The starting design is an antibody Fv that sits against a stress-response A/B barrel domain-containing protein from Microbacteriaceae. Its heavy chain mainly covers a helical face, while its light chain reaches over the neighbouring loop and strand.

Target: MAVRHIVSWKMNGETAEVRAHQATEIAEALRALPATVPGILALDVHLNELNAEANWDLVLVSDHADQAALDVYATHPDHLEVVALVKERSAGRAGVDFEV

Starting design: VH: DVQLQESGPSLVKPSQTLSLTCSVTGDSIKASAMSWIRKFPGNRLEYMGYVIYRGKTGYNPSLKSRISITRDTSKNQYYLDLNSVTTEDTATYYCANPNLDYWGQGTLVTVSA VL: DIVLTQSPATLSVTPGNSVSLSCRASQSISSNLHWYQQKSHESPRLLIKATSYLESGIPSRFSGSGSGTDFTLSINSVETEDFGMYFCQQYESKIKTFGGGTKLEIK

Every structure and outcome here is a computed prediction, with no laboratory measurement behind it. Numbering runs sequentially along each chain, without an antibody scheme. Binder residues are marked heavy-chain or light-chain; unmarked residues belong to the target.

The heavy-chain loops follow the stretch from Thr24 to Thr36, with salt bridges to Glu25, Glu28 and the nearby Glu81. The light chain hydrogen-bonds to the backbone at Ala35, Gly39 and Leu41. Each variant is compared with the working design, the best found up to that point.

## Variant 1

Q: Heavy-chain Arg54 forms a salt bridge with Glu25 but lies near the similarly charged Arg89. Leucine in its place would impair recognition. True?

A: True, predicted recognition is impaired, and arginine stays. Leucine finds no lasting contact. Losing the salt bridge apparently costs more than relieving the repulsion saves.

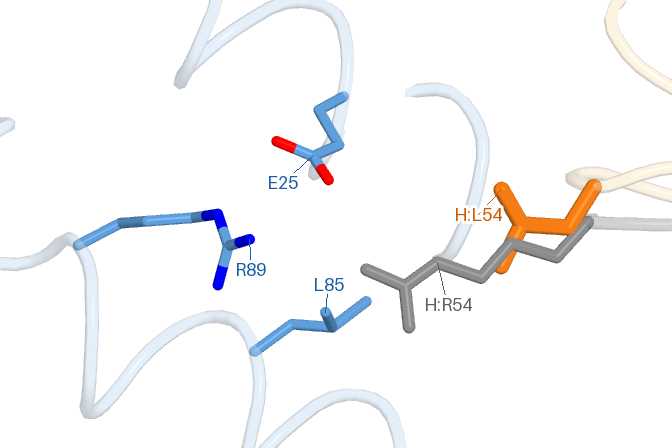
Leucine (orange) in place of heavy-chain Arg54 (gray), with target Glu25, Leu85 and Arg89 (blue). Dashes in these pictures mark polar contacts in a single prediction; the description keeps to bonds found in a majority of the models.

## Variant 2

Q: Heavy-chain Lys30 rests against Arg31. Does arginine in its place gain or lose affinity?

A: Neither; predicted affinity is about the same, so lysine stays. The new arginine holds a positive charge near Arg31 and adds no favourable contact.

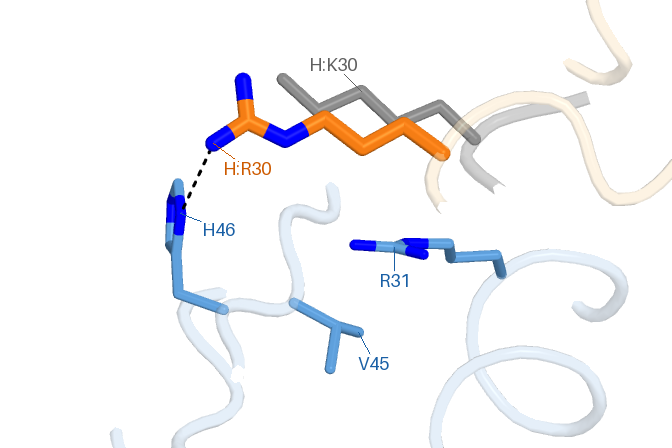
Arginine in place of heavy-chain Lys30, with target Arg31, Val45 and His46.

## Variant 3

Q: Heavy-chain Ile29 touches Thr24, Arg31 and Leu47, with a backbone hydrogen bond to Arg31. Heavy-chain Tyr53 hydrogen-bonds to Glu25 and lies against it, Glu28 and Ala29. How do serine and tryptophan in their respective places affect the bound state?

A: The modelled bound state is stabilised, and both mutations enter the working design. Serine touches only Arg31. Tryptophan leaves Glu25 and spans from Glu28 and Ala29 to Glu81 and Leu85. Heavy-chain Ser32 loses its hold on Glu28, and heavy-chain Arg54 its salt bridge. A larger ring bridging two helices may outweigh these losses, but neither mutation is tested alone.

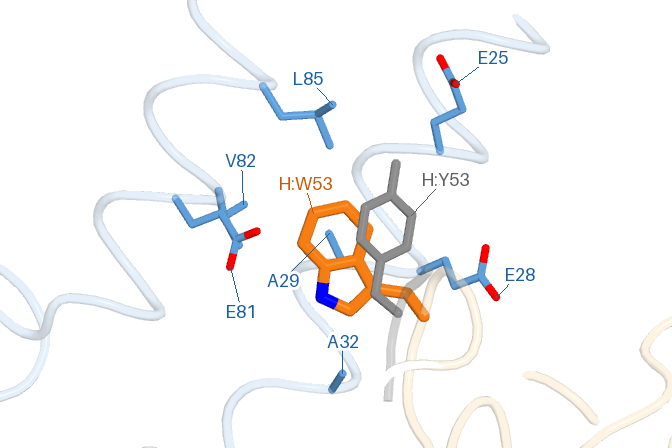
Tryptophan in place of heavy-chain Tyr53, with target Glu25, Glu28, Ala29, Glu81 and Leu85.

## Variant 4

Q: Heavy-chain Tyr50 leans on Thr36. How does a variant with asparagine in its place compare with the working design?

A: It is predicted to underperform badly and is dropped. Asparagine makes no stable contact, and light-chain Lys94 also loses touch with Thr36. The shorter side chain probably leaves a gap where the ring was.

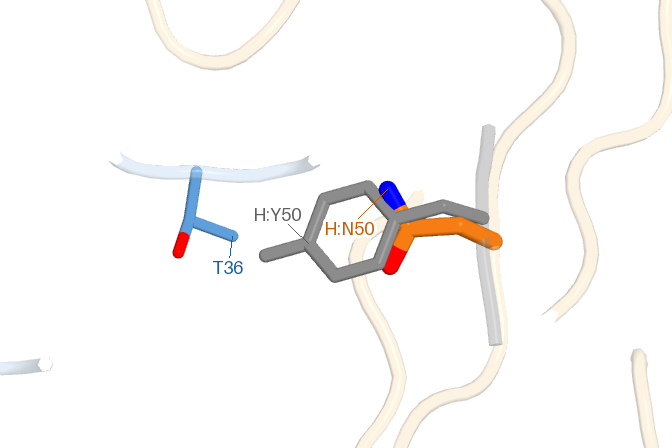
Asparagine in place of heavy-chain Tyr50, with target Thr36.

## Variant 5

Q: Heavy-chain Asn99 touches Pro34. I need a binder at least as good as the working design. Does leucine in its place clear that bar?

A: Yes, it is predicted to surpass it, and leucine is carried forward. It reaches Ile40 as well as Pro34, a nonpolar patch that probably suits a hydrocarbon better than an amide. Light-chain Tyr53 also gains contact with Ala2, including a hydrogen bond to its backbone, and light-chain Tyr91 meets Gly39.

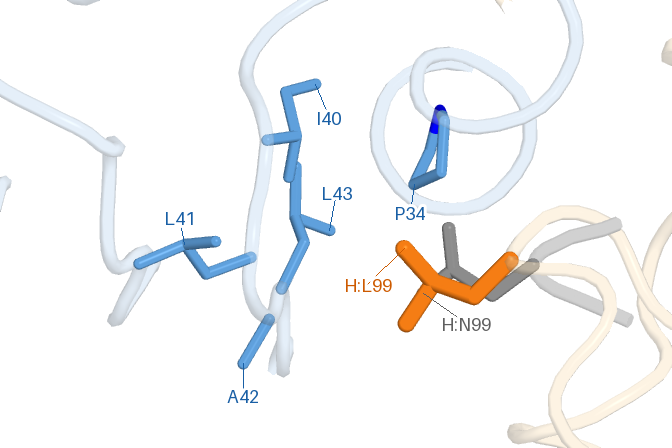
Leucine in place of heavy-chain Asn99, with target Pro34, Ile40 and Leu41.

## Variant 6

Q: Heavy-chain Trp53 spans Glu28, Ala29, Glu81 and Leu85, while heavy-chain Pro98 touches Pro34 and Ala35. Glutamine and valine in their respective places would impair recognition. True?

A: True, predicted recognition is severely impaired, and neither is kept. Valine preserves the proline's contacts, but glutamine reaches only Glu28. Although some contacts form elsewhere, heavy-chain Ala33 leaves Ala32 and light-chain Lys94 loses its salt bridge with Asp78. Breaking the span between helices is a plausible cause, though removing the rigid proline may contribute.

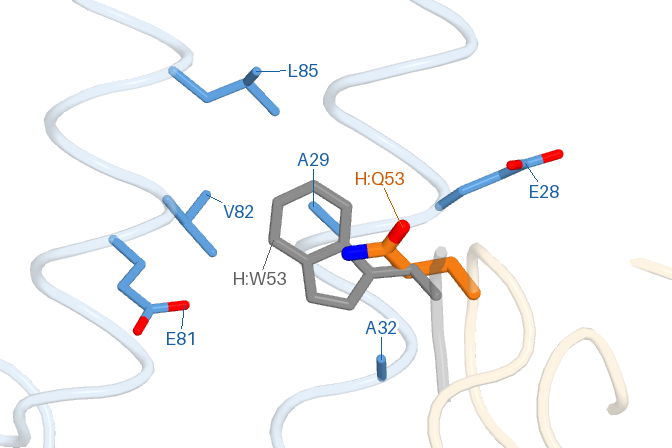
Glutamine in place of heavy-chain Trp53, with target Glu28, Ala29, Glu81 and Leu85.

## Variant 7

Q: Heavy-chain Ser32 now touches Arg31, and light-chain Lys49 hydrogen-bonds to the Leu41 backbone. With glycine and arginine in their respective places, is affinity gained or lost?

A: Predicted affinity falls, so both are discarded. Arginine keeps the bond and lies against Leu41, while glycine only grazes Glu28. Heavy-chain Ser29 leaves Arg31, heavy-chain Lys30 loses a salt bridge with Asp44, and light-chain Tyr53 loses its bond to Ala2. Glycine may loosen its loop, but the mutations' effects cannot be separated.

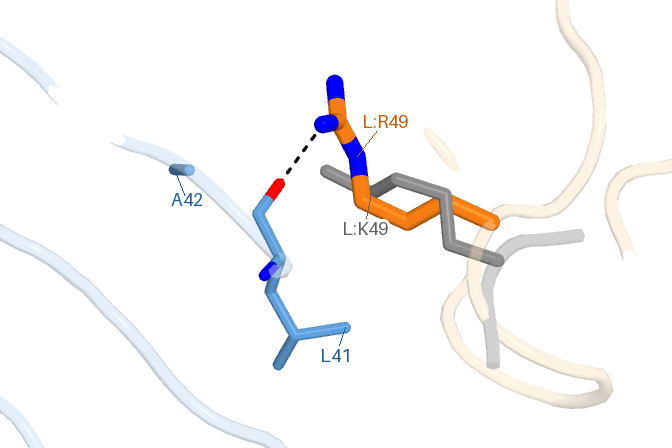
Arginine in place of light-chain Lys49, with target Leu41 and Ala42.

## Variant 8

Q: Heavy-chain Tyr50 meets Thr36, and light-chain Tyr91 covers Pro38 and Gly39. What do tryptophan and leucine in their respective places do to the bound state?

A: The computed bound state is destabilised, and both tyrosines stay. Tryptophan still meets Thr36, while leucine hardly reaches Pro38. Either the added bulk or the thinner cover over the loop could be responsible.

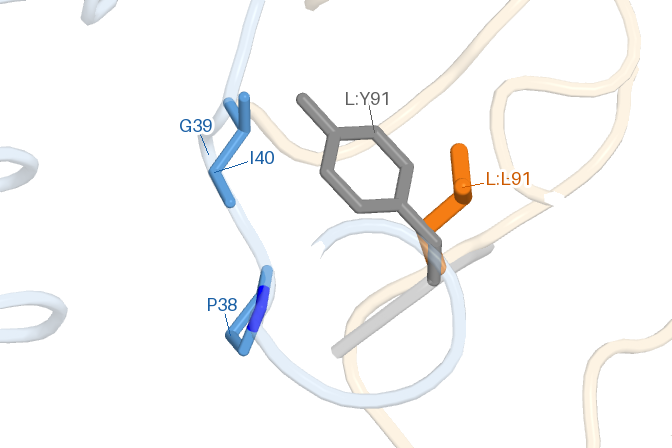
Leucine in place of light-chain Tyr91, with target Pro38, Gly39 and Ile40.

## Variant 9

Q: Heavy-chain Ala33 touches Ala32. Light-chain Lys94 touches Thr36 and pairs with Asp78. Evaluate leucine and asparagine in their respective places against the working design.

A: This variant is expected to underperform by a wide margin and is set aside. The Ala32 and Thr36 contacts survive, and heavy-chain Trp53 also reaches Ala32, but the Asp78 salt bridge disappears and heavy-chain Ser29 leaves Arg31. The lost charge pair, crowding by leucine, or both may explain it.

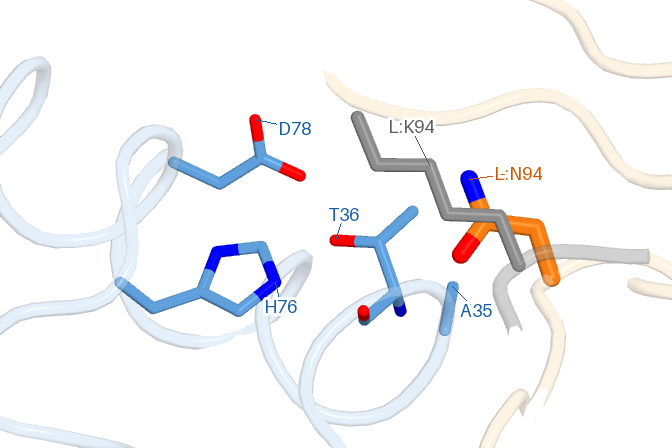
Asparagine in place of light-chain Lys94, with target Ala35, Thr36, His76 and Asp78.

## Variant 10

Q: Light-chain Tyr53 touches Ala2, Leu41 and Ala65, hydrogen-bonding to both alanine backbones. Light-chain Tyr91 covers Pro38 and Gly39. With glutamate and lysine in their respective places, is the binder at least as good as the working design?

A: Yes, it roughly matches it in prediction, though neither mutation is adopted. Glutamate retains only Leu41, and lysine just brushes Pro38. The contacts do not explain why these losses cost so little.

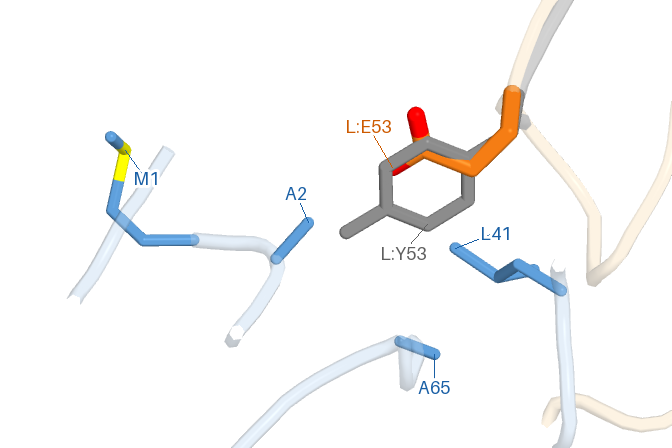
Glutamate in place of light-chain Tyr53, with target Met1, Ala2, Leu41 and Ala65.

## Variant 11

Q: Heavy-chain Tyr50 rests on Thr36. Tryptophan in its place, this time alone, would impair recognition. True?

A: True, predicted recognition suffers greatly, and tyrosine stays. Tryptophan still touches Thr36, so contacts alone give no explanation. Since asparagine also fares badly, the site may need tyrosine's particular size and shape. This mutation could account for the decline in variant 8.

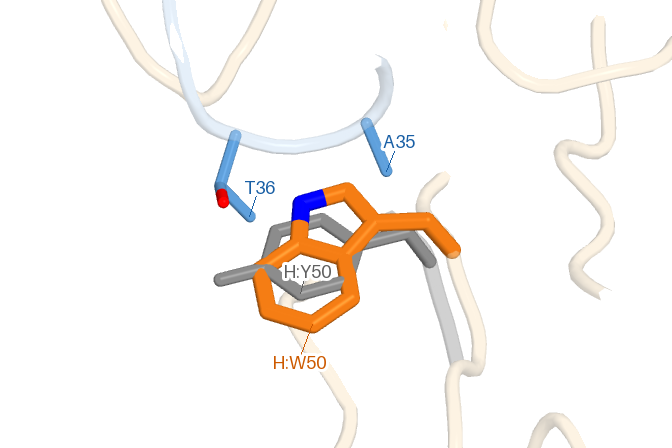
Tryptophan in place of heavy-chain Tyr50, with target Ala35 and Thr36.

## Variant 12

Q: Light-chain Lys96 hydrogen-bonds to the Ala35 backbone. Tell me whether serine in its place gains or loses affinity.

A: It loses predicted affinity, so lysine remains. Serine has no persistent contact, and light-chain Tyr91 slips off Gly39. Serine can donate a hydrogen bond but is probably too short to reach this backbone.

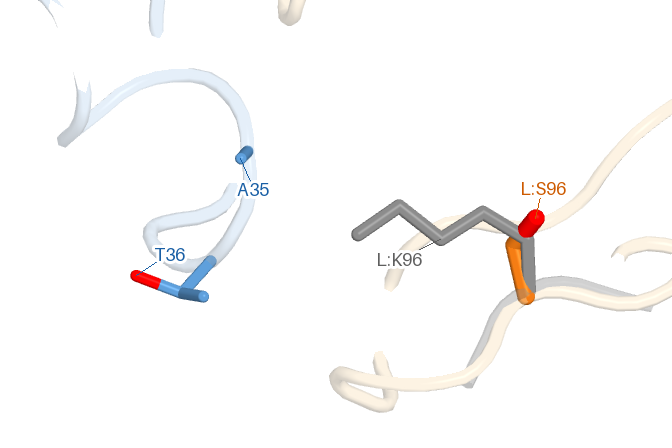
Serine in place of light-chain Lys96, with target Ala35 and Thr36.

## Variant 13

Q: Light-chain Tyr91 lies over Pro38 and Gly39. How would you characterise the bound state with histidine in its place?

A: It is stabilised in the model, and histidine joins the working design. It keeps Pro38, trades Gly39 for Thr36 and hydrogen-bonds to the Ala35 backbone. The likely advantage is a compact ring that both packs and bonds, a combination that tyrosine, leucine and lysine do not show here.

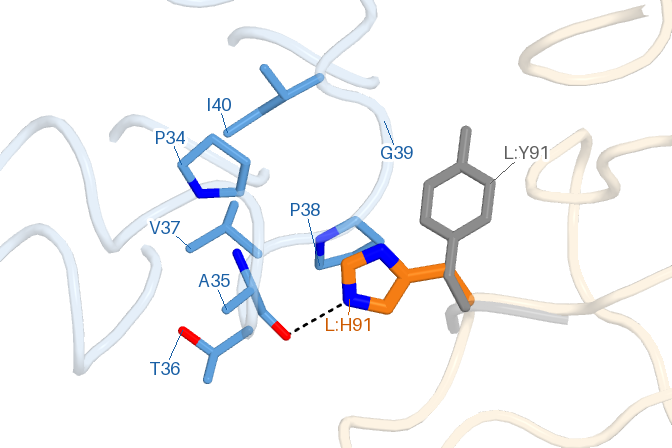
Histidine in place of light-chain Tyr91, with target Ala35, Thr36, Pro38 and Gly39.

## Variant 14

Q: Heavy-chain Leu99 sits against Pro34 and Ile40. How does methionine in its place measure up?

A: It is predicted to roughly match the working design, which keeps leucine. Methionine holds both contacts and adds Leu41, suggesting that either hydrophobic side chain covers this patch adequately.

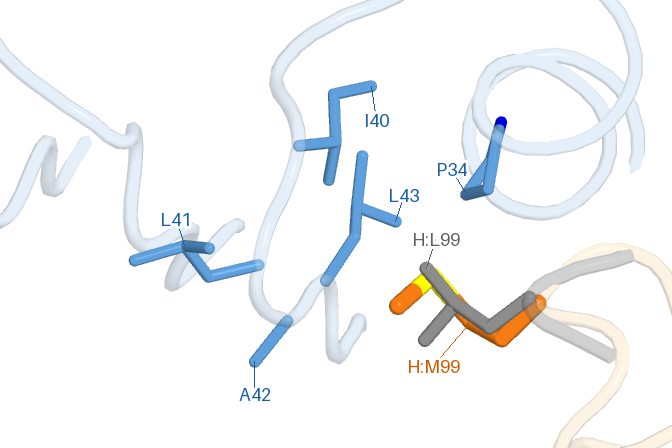
Methionine in place of heavy-chain Leu99, with target Pro34, Ile40 and Leu41.

## Variant 15

Q: Light-chain Lys49 touches Leu41 and hydrogen-bonds to its backbone. Does methionine in its place meet the standard of the working design?

A: Yes, the predictions are about level, and lysine is retained. Methionine touches Leu41 without the bond, so that bond may be dispensable or offset by nonpolar contact.

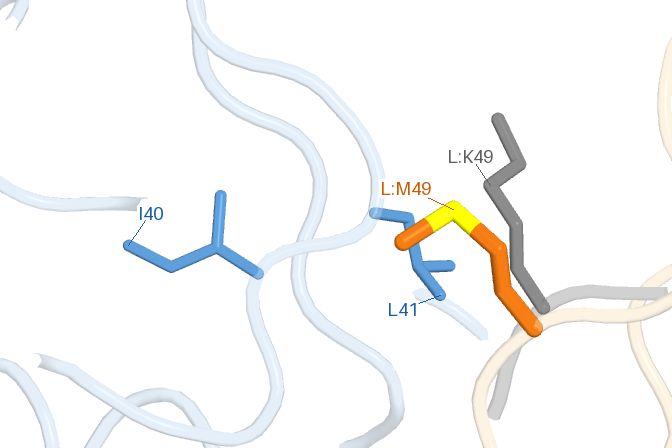
Methionine in place of light-chain Lys49, with target Ile40 and Leu41.

## Variant 16

Q: Light-chain Tyr53 contacts Ala2, Leu41 and Ala65, bonding to the alanine backbones. Tryptophan in its place would impair recognition. True?

A: Not true; predicted recognition stays about steady, and the working design is unchanged. Tryptophan keeps those neighbours and adds Met1, but the hydrogen bonds vanish and heavy-chain Leu99 leaves Ile40. Together with variant 10, this suggests a tolerant position.

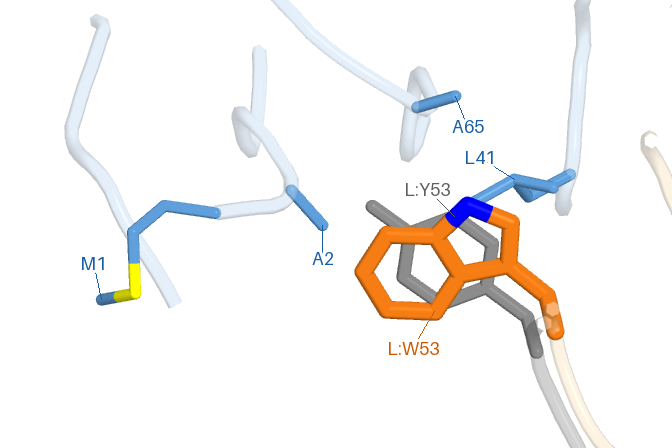
Tryptophan in place of light-chain Tyr53, with target Met1, Ala2, Leu41 and Ala65.

## Variant 17

Q: Heavy-chain Lys30 now forms a salt bridge with Asp44. In this setting, does arginine in its place gain or lose affinity?

A: Neither; expected affinity is essentially unchanged, and lysine stays. Arginine makes the same salt bridge, so either positive side chain seems to serve.

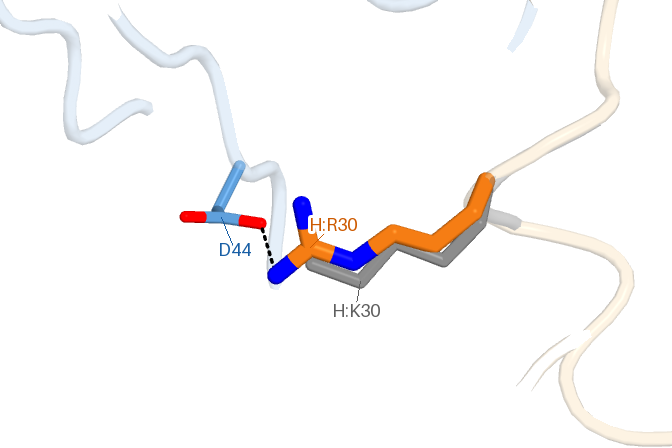
Arginine in place of heavy-chain Lys30, with target Asp44.

## What this target wants

The best design overall is variant 13, predicted to be far better than the start. It carries serine in place of heavy-chain Ile29, tryptophan in place of heavy-chain Tyr53, leucine in place of heavy-chain Asn99 and histidine in place of light-chain Tyr91.

Final design: VH: DVQLQESGPSLVKPSQTLSLTCSVTGDSSKASAMSWIRKFPGNRLEYMGYVIWRGKTGYNPSLKSRISITRDTSKNQYYLDLNSVTTEDTATYYCANPLLDYWGQGTLVTVSA VL: DIVLTQSPATLSVTPGNSVSLSCRASQSISSNLHWYQQKSHESPRLLIKATSYLESGIPSRFSGSGSGTDFTLSINSVETEDFGMYFCQQHESKIKTFGGGTKLEIK

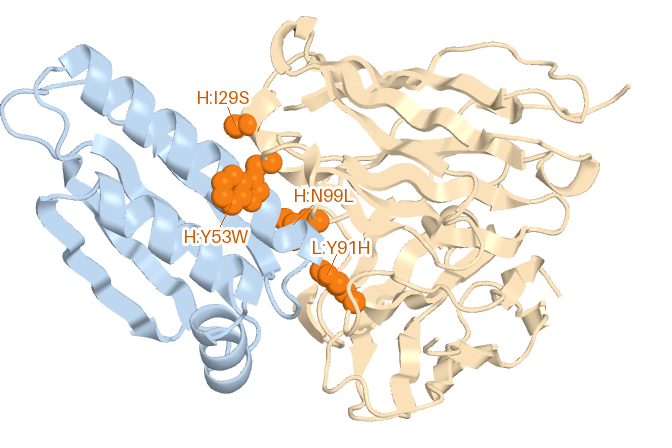
The final complex, with the target pale blue, the binder pale orange and side chains that differ from the start as orange spheres.

The predictions favour a close fit along Pro34 to Ile40: leucine or methionine at heavy-chain position 99 for the nonpolar patch, heavy-chain Tyr50 against Thr36, and light-chain His91 and Lys96 as hydrogen-bond donors to the Ala35 backbone. On the weaker evidence of paired mutations, they also favour heavy-chain Trp53 spanning the helices, alongside heavy-chain Ser29, and light-chain Lys94 facing Asp78. Heavy-chain position 30 accepts lysine or arginine, and light-chain positions 49 and 53 allow some variety.

The predictions argue against asparagine or tryptophan at heavy-chain position 50, shortening light-chain Lys96 to serine, and replacing heavy-chain Arg54 with leucine while it pairs with Glu25. Glycine at heavy-chain position 32, leucine at heavy-chain position 33 and valine at heavy-chain position 98 also deserve caution, though each appears only within an unfavourable pair.